This site posed a mixed chemical problem: a binder had to pair with backbone groups along a β-strand, cover hydrophobic side chains and accommodate a charged loop nearby. The target was a glycosyltransferase from Pseudomonadota, possibly just one domain of it, and the binder was an antibody Fv. All structures and binding outcomes here were computed, and none were measured.

Target sequence: MSIASKHVCILMGIKNGESYLGEQLQSIQAQTHRNWSLVASDDGSSDRSVDVVRQFVNSCGSPVAIRSGPRAGFSANFMSLARSKDWHADYFAFSDQDDIWYADKLDRAVRRLESISQD

Starting Fv: VH: QVQLQQSGAELARPGASVKLSCKASGYTFTNYHMQWLKQRPGQGLEWIGAIDPYYGDTKFTQKFKDKATLTADKSSTTAYMQLSSLASEDSAVYYCARYDPYSFGIAYWGQGTTLTVSS VL: QAVVTQESALTTSPGETVTLTCRSSTGADDYLLIVNWVQEKPDHLFTGLIGGTNNRLPGVPARFSGSLIGDKAALIITGAQTEDEAIYFCALLYDGLNVFGGGTKLTVL

Numbering runs sequentially along each chain, without an antibody scheme. Binder residues are labelled heavy-chain or light-chain, and unlabelled residues are the target's. Each trial was compared with the template, the best design up to that point.

The first trial combined heavy-chain Asp57Tyr with light-chain Gly52Trp, which was predicted to impair engagement severely. The aspartate in CDR-H2 had formed a salt bridge with Lys85, and the glycine in CDR-L2 a backbone hydrogen bond with Val64. The variant could not be placed reliably on the target, so lost charge and added bulk were only possible explanations.

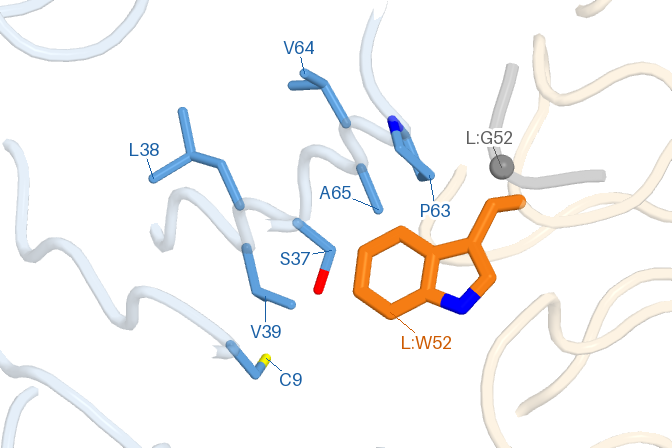
Light-chain Gly52Trp near target Val39, Pro63 and Val64, with the old side chain gray, the new one orange and target residues blue. Dashes in these pictures mark polar contacts in a single prediction; the discussion ignores those that don't recur across predictions.

Light-chain Leu32Glu and Leu33Tyr, in CDR-L1, appeared to have little effect on predicted binding. Where leucine had grazed Ile66, the glutamate hydrogen-bonded to Arg67 and Ser68. However, the tyrosine gave up most of its predecessor's packing on Arg67, and light-chain Leu68 left Arg54 and Val57. Gains and losses may have cancelled.

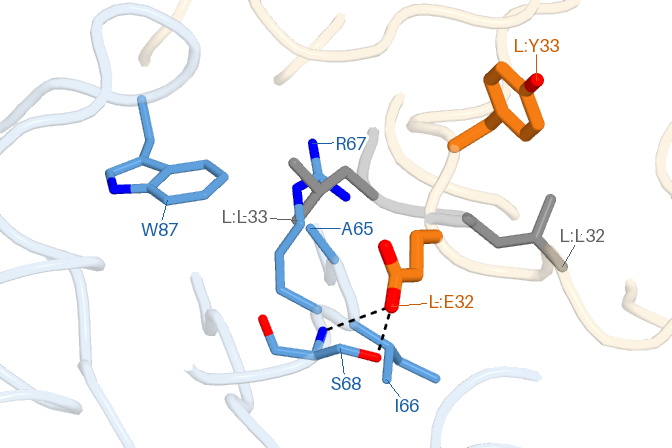
Light-chain Leu32Glu and Leu33Tyr beside target Ile66, Arg67 and Ser68.

Grafting light-chain Asp30Thr and Leu33Tyr onto the template left its modelled grip about the same. The aspartate's salt bridge to Arg71 disappeared, while the tyrosine traded packing on Arg67 for a backbone bond with Ile66. That salt bridge seemed dispensable here.

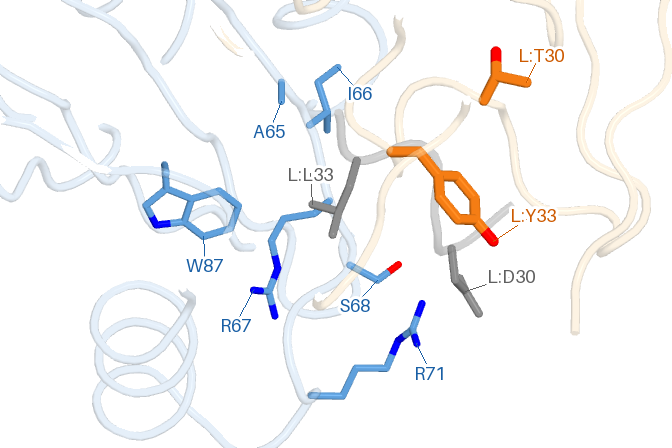
Light-chain Asp30Thr and Leu33Tyr near target Ile66, Arg67 and Arg71.

With heavy-chain Ser103Val and light-chain Asn55Phe, engagement was expected to be preserved. The valine in CDR-H3 rested on Pro63, which serine had only brushed, and the phenylalanine in CDR-L2 extended its position's contact from Pro63 to Ser62. Extra hydrophobic cover brought no evident reward.

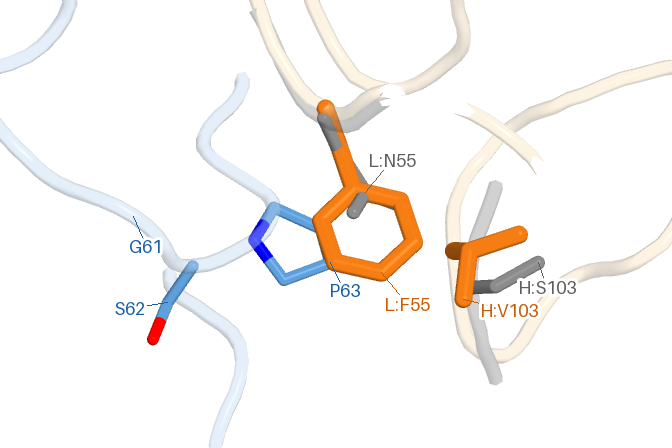
Heavy-chain Ser103Val and light-chain Asn55Phe around target Ser62 and Pro63.

Light-chain Asp29Arg and Asp95Asn made little difference to computed binding. The arginine hydrogen-bonded to Ser45, Asp47 and Ser68, where aspartate had hardly made contact, but exposed bonds like these compete with water. In CDR-L3, the asparagine kept the bond to Asp86, which used the binder's backbone and needed no particular side chain.

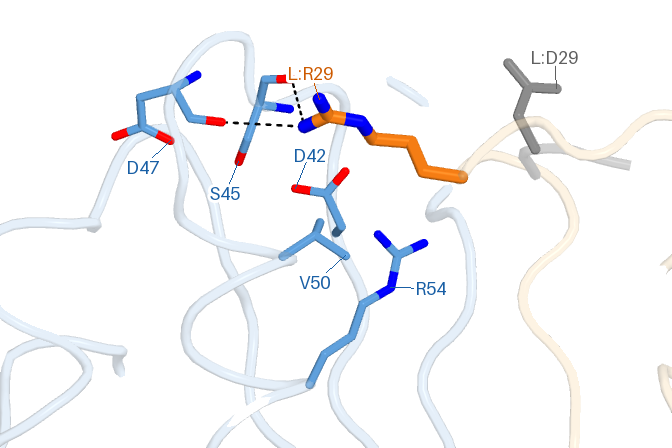
Light-chain Asp29Arg near target Ser45 and Asp47.

Adding light-chain Leu33Ile and Tyr94Asn improved the predicted grip, and this design became the template. Isoleucine lay against Arg67 as leucine had, and the asparagine in CDR-L3 stayed as marginal to Asp86 as the tyrosine. These contacts did not explain the gain, although β-branched isoleucine might suit an extended backbone beside the target's strand.

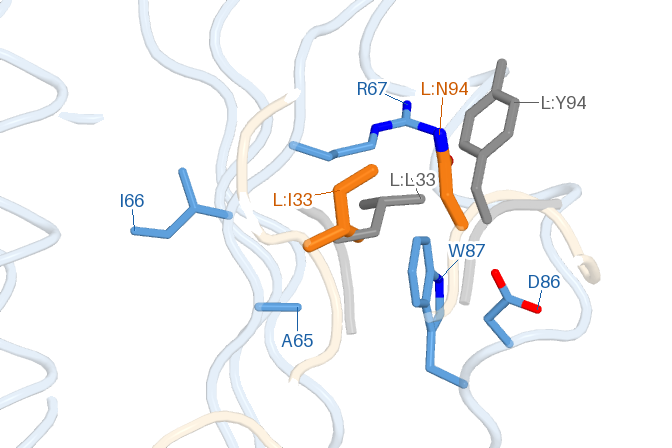
Light-chain Leu33Ile and Tyr94Asn near target Ile66, Arg67 and Asp86.

With heavy-chain Tyr55Asp and Ser103Thr, engagement was predicted to be enhanced, and both were carried forward. The tyrosine in CDR-H2 had scarcely reached Lys85, whereas the aspartate joined heavy-chain Asp52 and Asp57 in salt-bridging it. The threonine remained at the fringe of Pro63, and heavy-chain Asn31 gained a backbone bond to His88. Charge complementarity was the likeliest explanation, though neither substitution was tested alone.

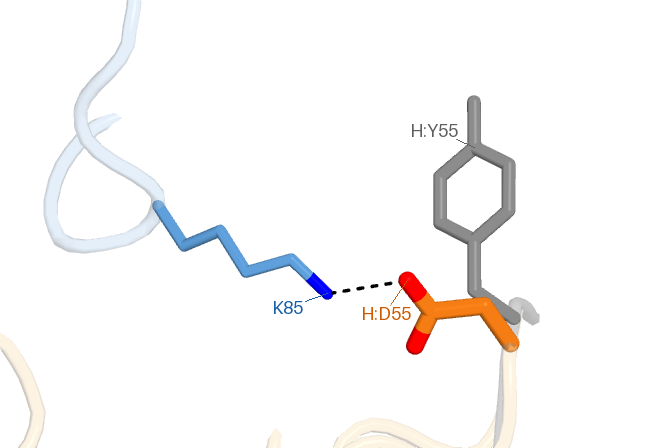
Heavy-chain Tyr55Asp beside target Lys85.

Heavy-chain His33Tyr and Tyr102Lys appeared to impair modelled binding. The new tyrosine in CDR-H1 kept histidine's packing on Lys85 and added a bond to its backbone. The lysine in CDR-H3 exchanged packing on His88 for a salt bridge with Asp90. Elsewhere, heavy-chain Tyr99 stopped packing on Asp86 and light-chain Ile33 lost a backbone bond that it made with Ile66 in the template, suggesting a disturbed fit.

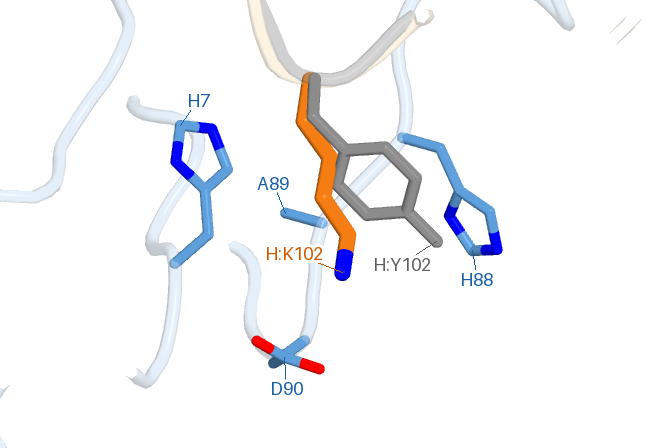
Heavy-chain Tyr102Lys among target His7, His88, Ala89 and Asp90.

Grafting on heavy-chain Tyr102Lys with light-chain Asn54Ser left the predicted grip essentially unchanged. The lysine again traded His88 for Asp90, while the serine in CDR-L2 bonded to the backbone of Val57 instead of Cys60. Lysine was thus tolerable, which cast suspicion on heavy-chain His33Tyr, or its pairing with lysine, in the previous trial.

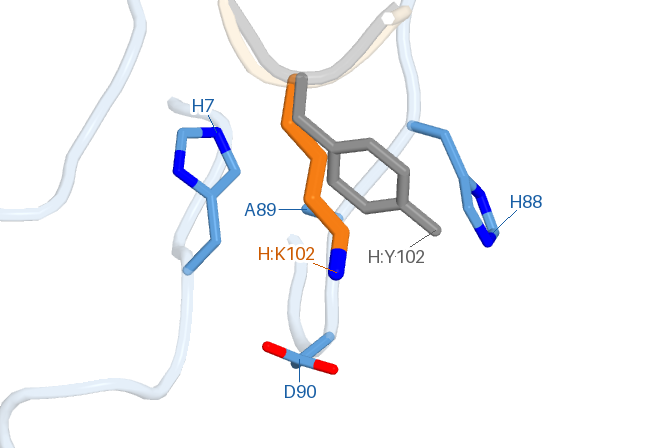
Heavy-chain Tyr102Lys near target His88 and Asp90.

With heavy-chain Tyr99Val and light-chain Leu93Arg, engagement was expected to fall sharply. Both original residues, in CDR-H3 and CDR-L3, had pressed against Asp86, and the tyrosine had also bonded to its backbone. No dependable arrangement of the complex emerged. Valine could not supply that side-chain bond, and arginine may have been too large despite its complementary charge.

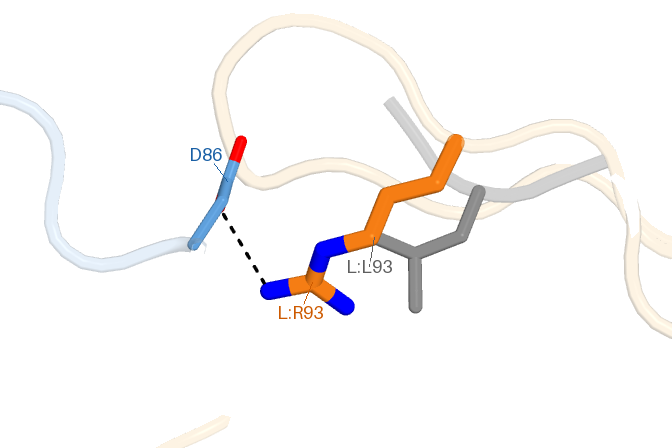
Light-chain Leu93Arg beside target Asp86.

Heavy-chain Pro101Ile and light-chain Asn55Thr greatly weakened predicted binding. The proline in CDR-H3 had packed against Trp87 and His88 and made a backbone bond with His88, but isoleucine retained only the His88 packing. The threonine still met Pro63, so the more likely cause was losing a ring that held the loop in shape.

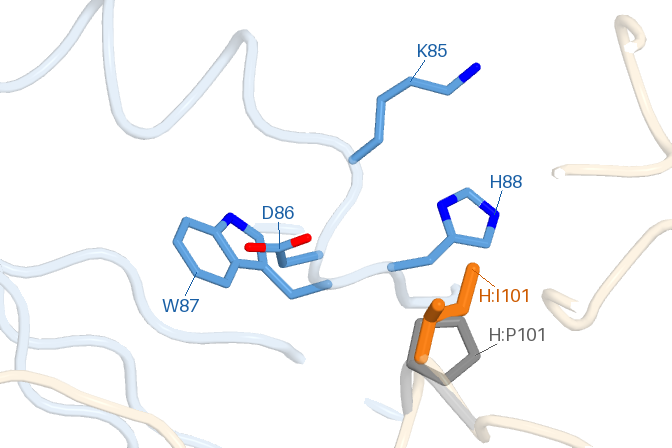
Heavy-chain Pro101Ile beside target Trp87 and His88.

Introducing heavy-chain Phe104Thr and light-chain Thr53Val loosened the modelled grip drastically. The phenylalanine in CDR-H3 had filled a largely hydrophobic patch formed by Ser37, Val39, Pro63, Val64 and Trp87, while the small threonine merely skimmed Asp86 and Trp87. In CDR-L2, valine still touched Val57 but lacked a hydroxyl for the Val64 backbone. Either loss could have mattered.

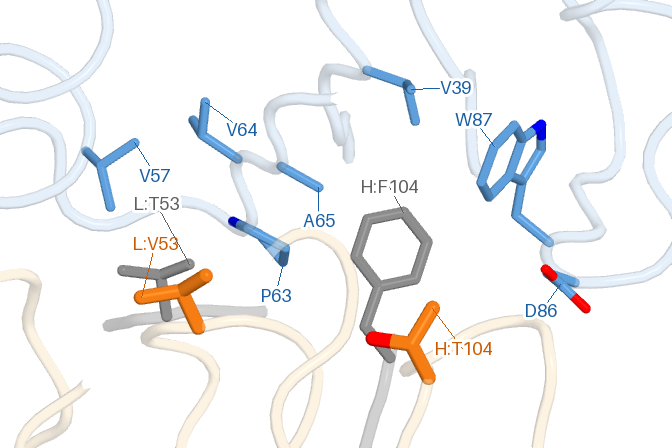
Heavy-chain Phe104Thr and light-chain Thr53Val near target Val39, Val57, Val64 and Trp87.

With light-chain Ile33Phe and Asn55Gly, engagement was predicted to be impaired. Phenylalanine lost isoleucine's backbone bond with Ile66 and its packing on Ile66 and Arg67. Glycine had no side chain to lay against Pro63. Both positions withdrew from the target, which plausibly accounted for the decline.

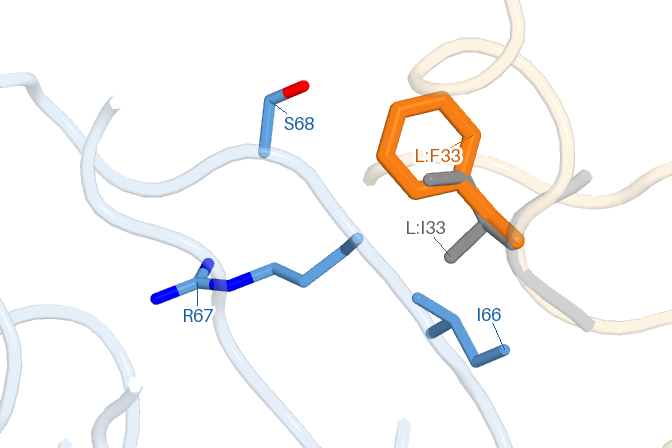
Light-chain Ile33Phe beside target Ile66, Arg67 and Ser68.

Light-chain Gly52Trp and Asn55Ile appeared to impair computed binding severely. Tryptophan spread over Ser37, Val39 and Pro63 through Ala65, but lost glycine's backbone bond with Val64. The isoleucine covered Ser62 as well as Pro63. Meanwhile, heavy-chain His33 and Asp52 lost their hold on Lys85, suggesting that added bulk had shifted the Fv.

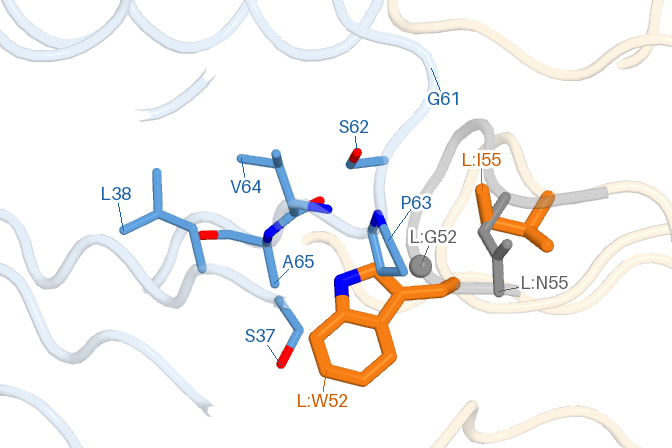
Light-chain Gly52Trp and Asn55Ile against target Ser37 and Ser62 through Ala65.

Grafting on light-chain Ile33Leu and Asn55Gln loosened the predicted grip. The restored leucine kept Arg67 but lost both the packing and the backbone bond at Ile66. Glutamine added bonds to the Gly61 and Ser62 backbone, while heavy-chain Asp57 lost its salt bridge to Lys85. The result fitted a preference for isoleucine without isolating it.

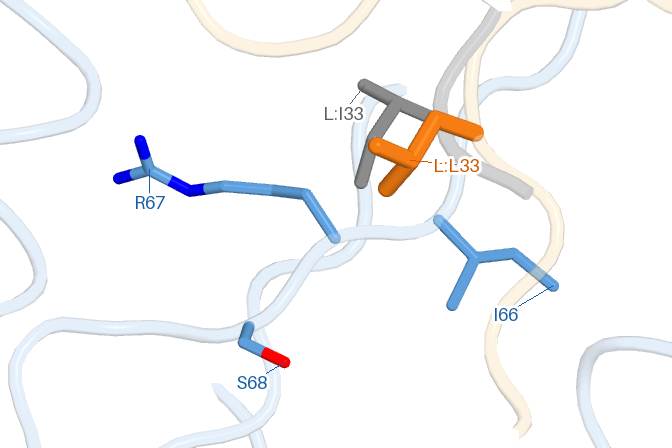
Light-chain Ile33Leu beside target Ile66 and Arg67.

With heavy-chain Asp52Pro and Tyr102Trp, engagement was expected to weaken. Tryptophan reproduced the tyrosine's contacts with His7, His88 and Ala89, whereas proline gave up the salt bridge to Lys85. The missing carboxylate, or an altered CDR-H2 shape, was the more plausible cause.

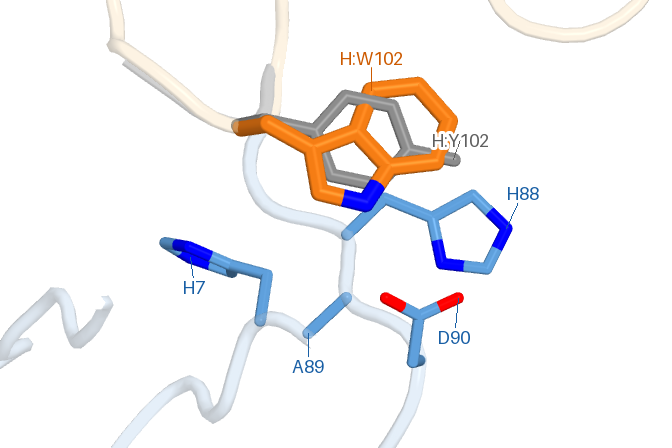
Heavy-chain Tyr102Trp among target His7, His88 and Ala89.

Light-chain Ile33Leu and Gly52Asp sharply reduced predicted binding. Leucine made no lasting contact, and aspartate only grazed Val64 and Ala65, so the backbone bonds to Ile66 and Val64 both vanished. Heavy-chain Phe104 also left Val64. A carboxylate probably fitted poorly against this close, nonpolar stretch of strand.

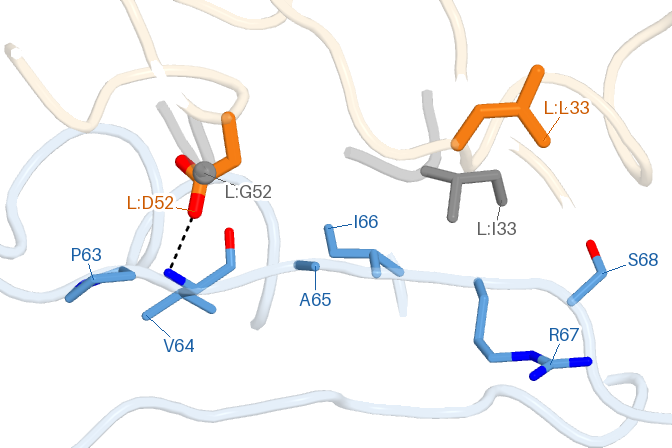
Light-chain Ile33Leu and Gly52Asp along target Pro63 through Ser68.

The best design overall came from the seventh trial. It carried light-chain Leu33Ile and Tyr94Asn with heavy-chain Tyr55Asp and Ser103Thr, had a confidently modelled interface, and was predicted to bind better than the starting Fv.

Final Fv: VH: QVQLQQSGAELARPGASVKLSCKASGYTFTNYHMQWLKQRPGQGLEWIGAIDPYDGDTKFTQKFKDKATLTADKSSTTAYMQLSSLASEDSAVYYCARYDPYTFGIAYWGQGTTLTVSS VL: QAVVTQESALTTSPGETVTLTCRSSTGADDYLIIVNWVQEKPDHLFTGLIGGTNNRLPGVPARFSGSLIGDKAALIITGAQTEDEAIYFCALLNDGLNVFGGGTKLTVL

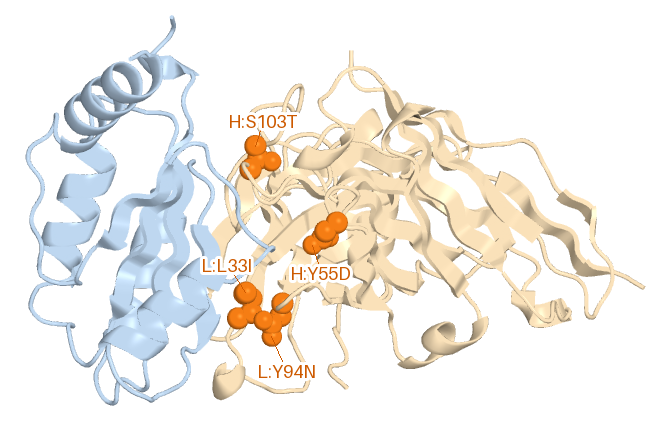
The whole final complex, with the target pale blue, the binder pale orange and side chains that differ from the start as orange spheres.

Since substitutions came in pairs, the preferences at individual positions remained inferences. The predictions favored acidic side chains at heavy-chain positions 52, 55 and 57 around Lys85. They also favored heavy-chain Tyr99 and light-chain Leu93 against Asp86, rigid heavy-chain Pro101 against Trp87 and His88, and aromatic heavy-chain Phe104 in the patch between Val39 and Trp87. Along the strand, they favored light-chain Gly52 for close backbone pairing with Val64, the hydroxyl of light-chain Thr53 beside it, and β-branched light-chain Ile33 at Ile66.

The changes to avoid, by these predictions, were bulk or charge at light-chain position 52, shrinking the aromatics at heavy-chain positions 99 and 104, and removing carboxylates near Lys85. Extra contacts around the rim generally brought no predicted benefit.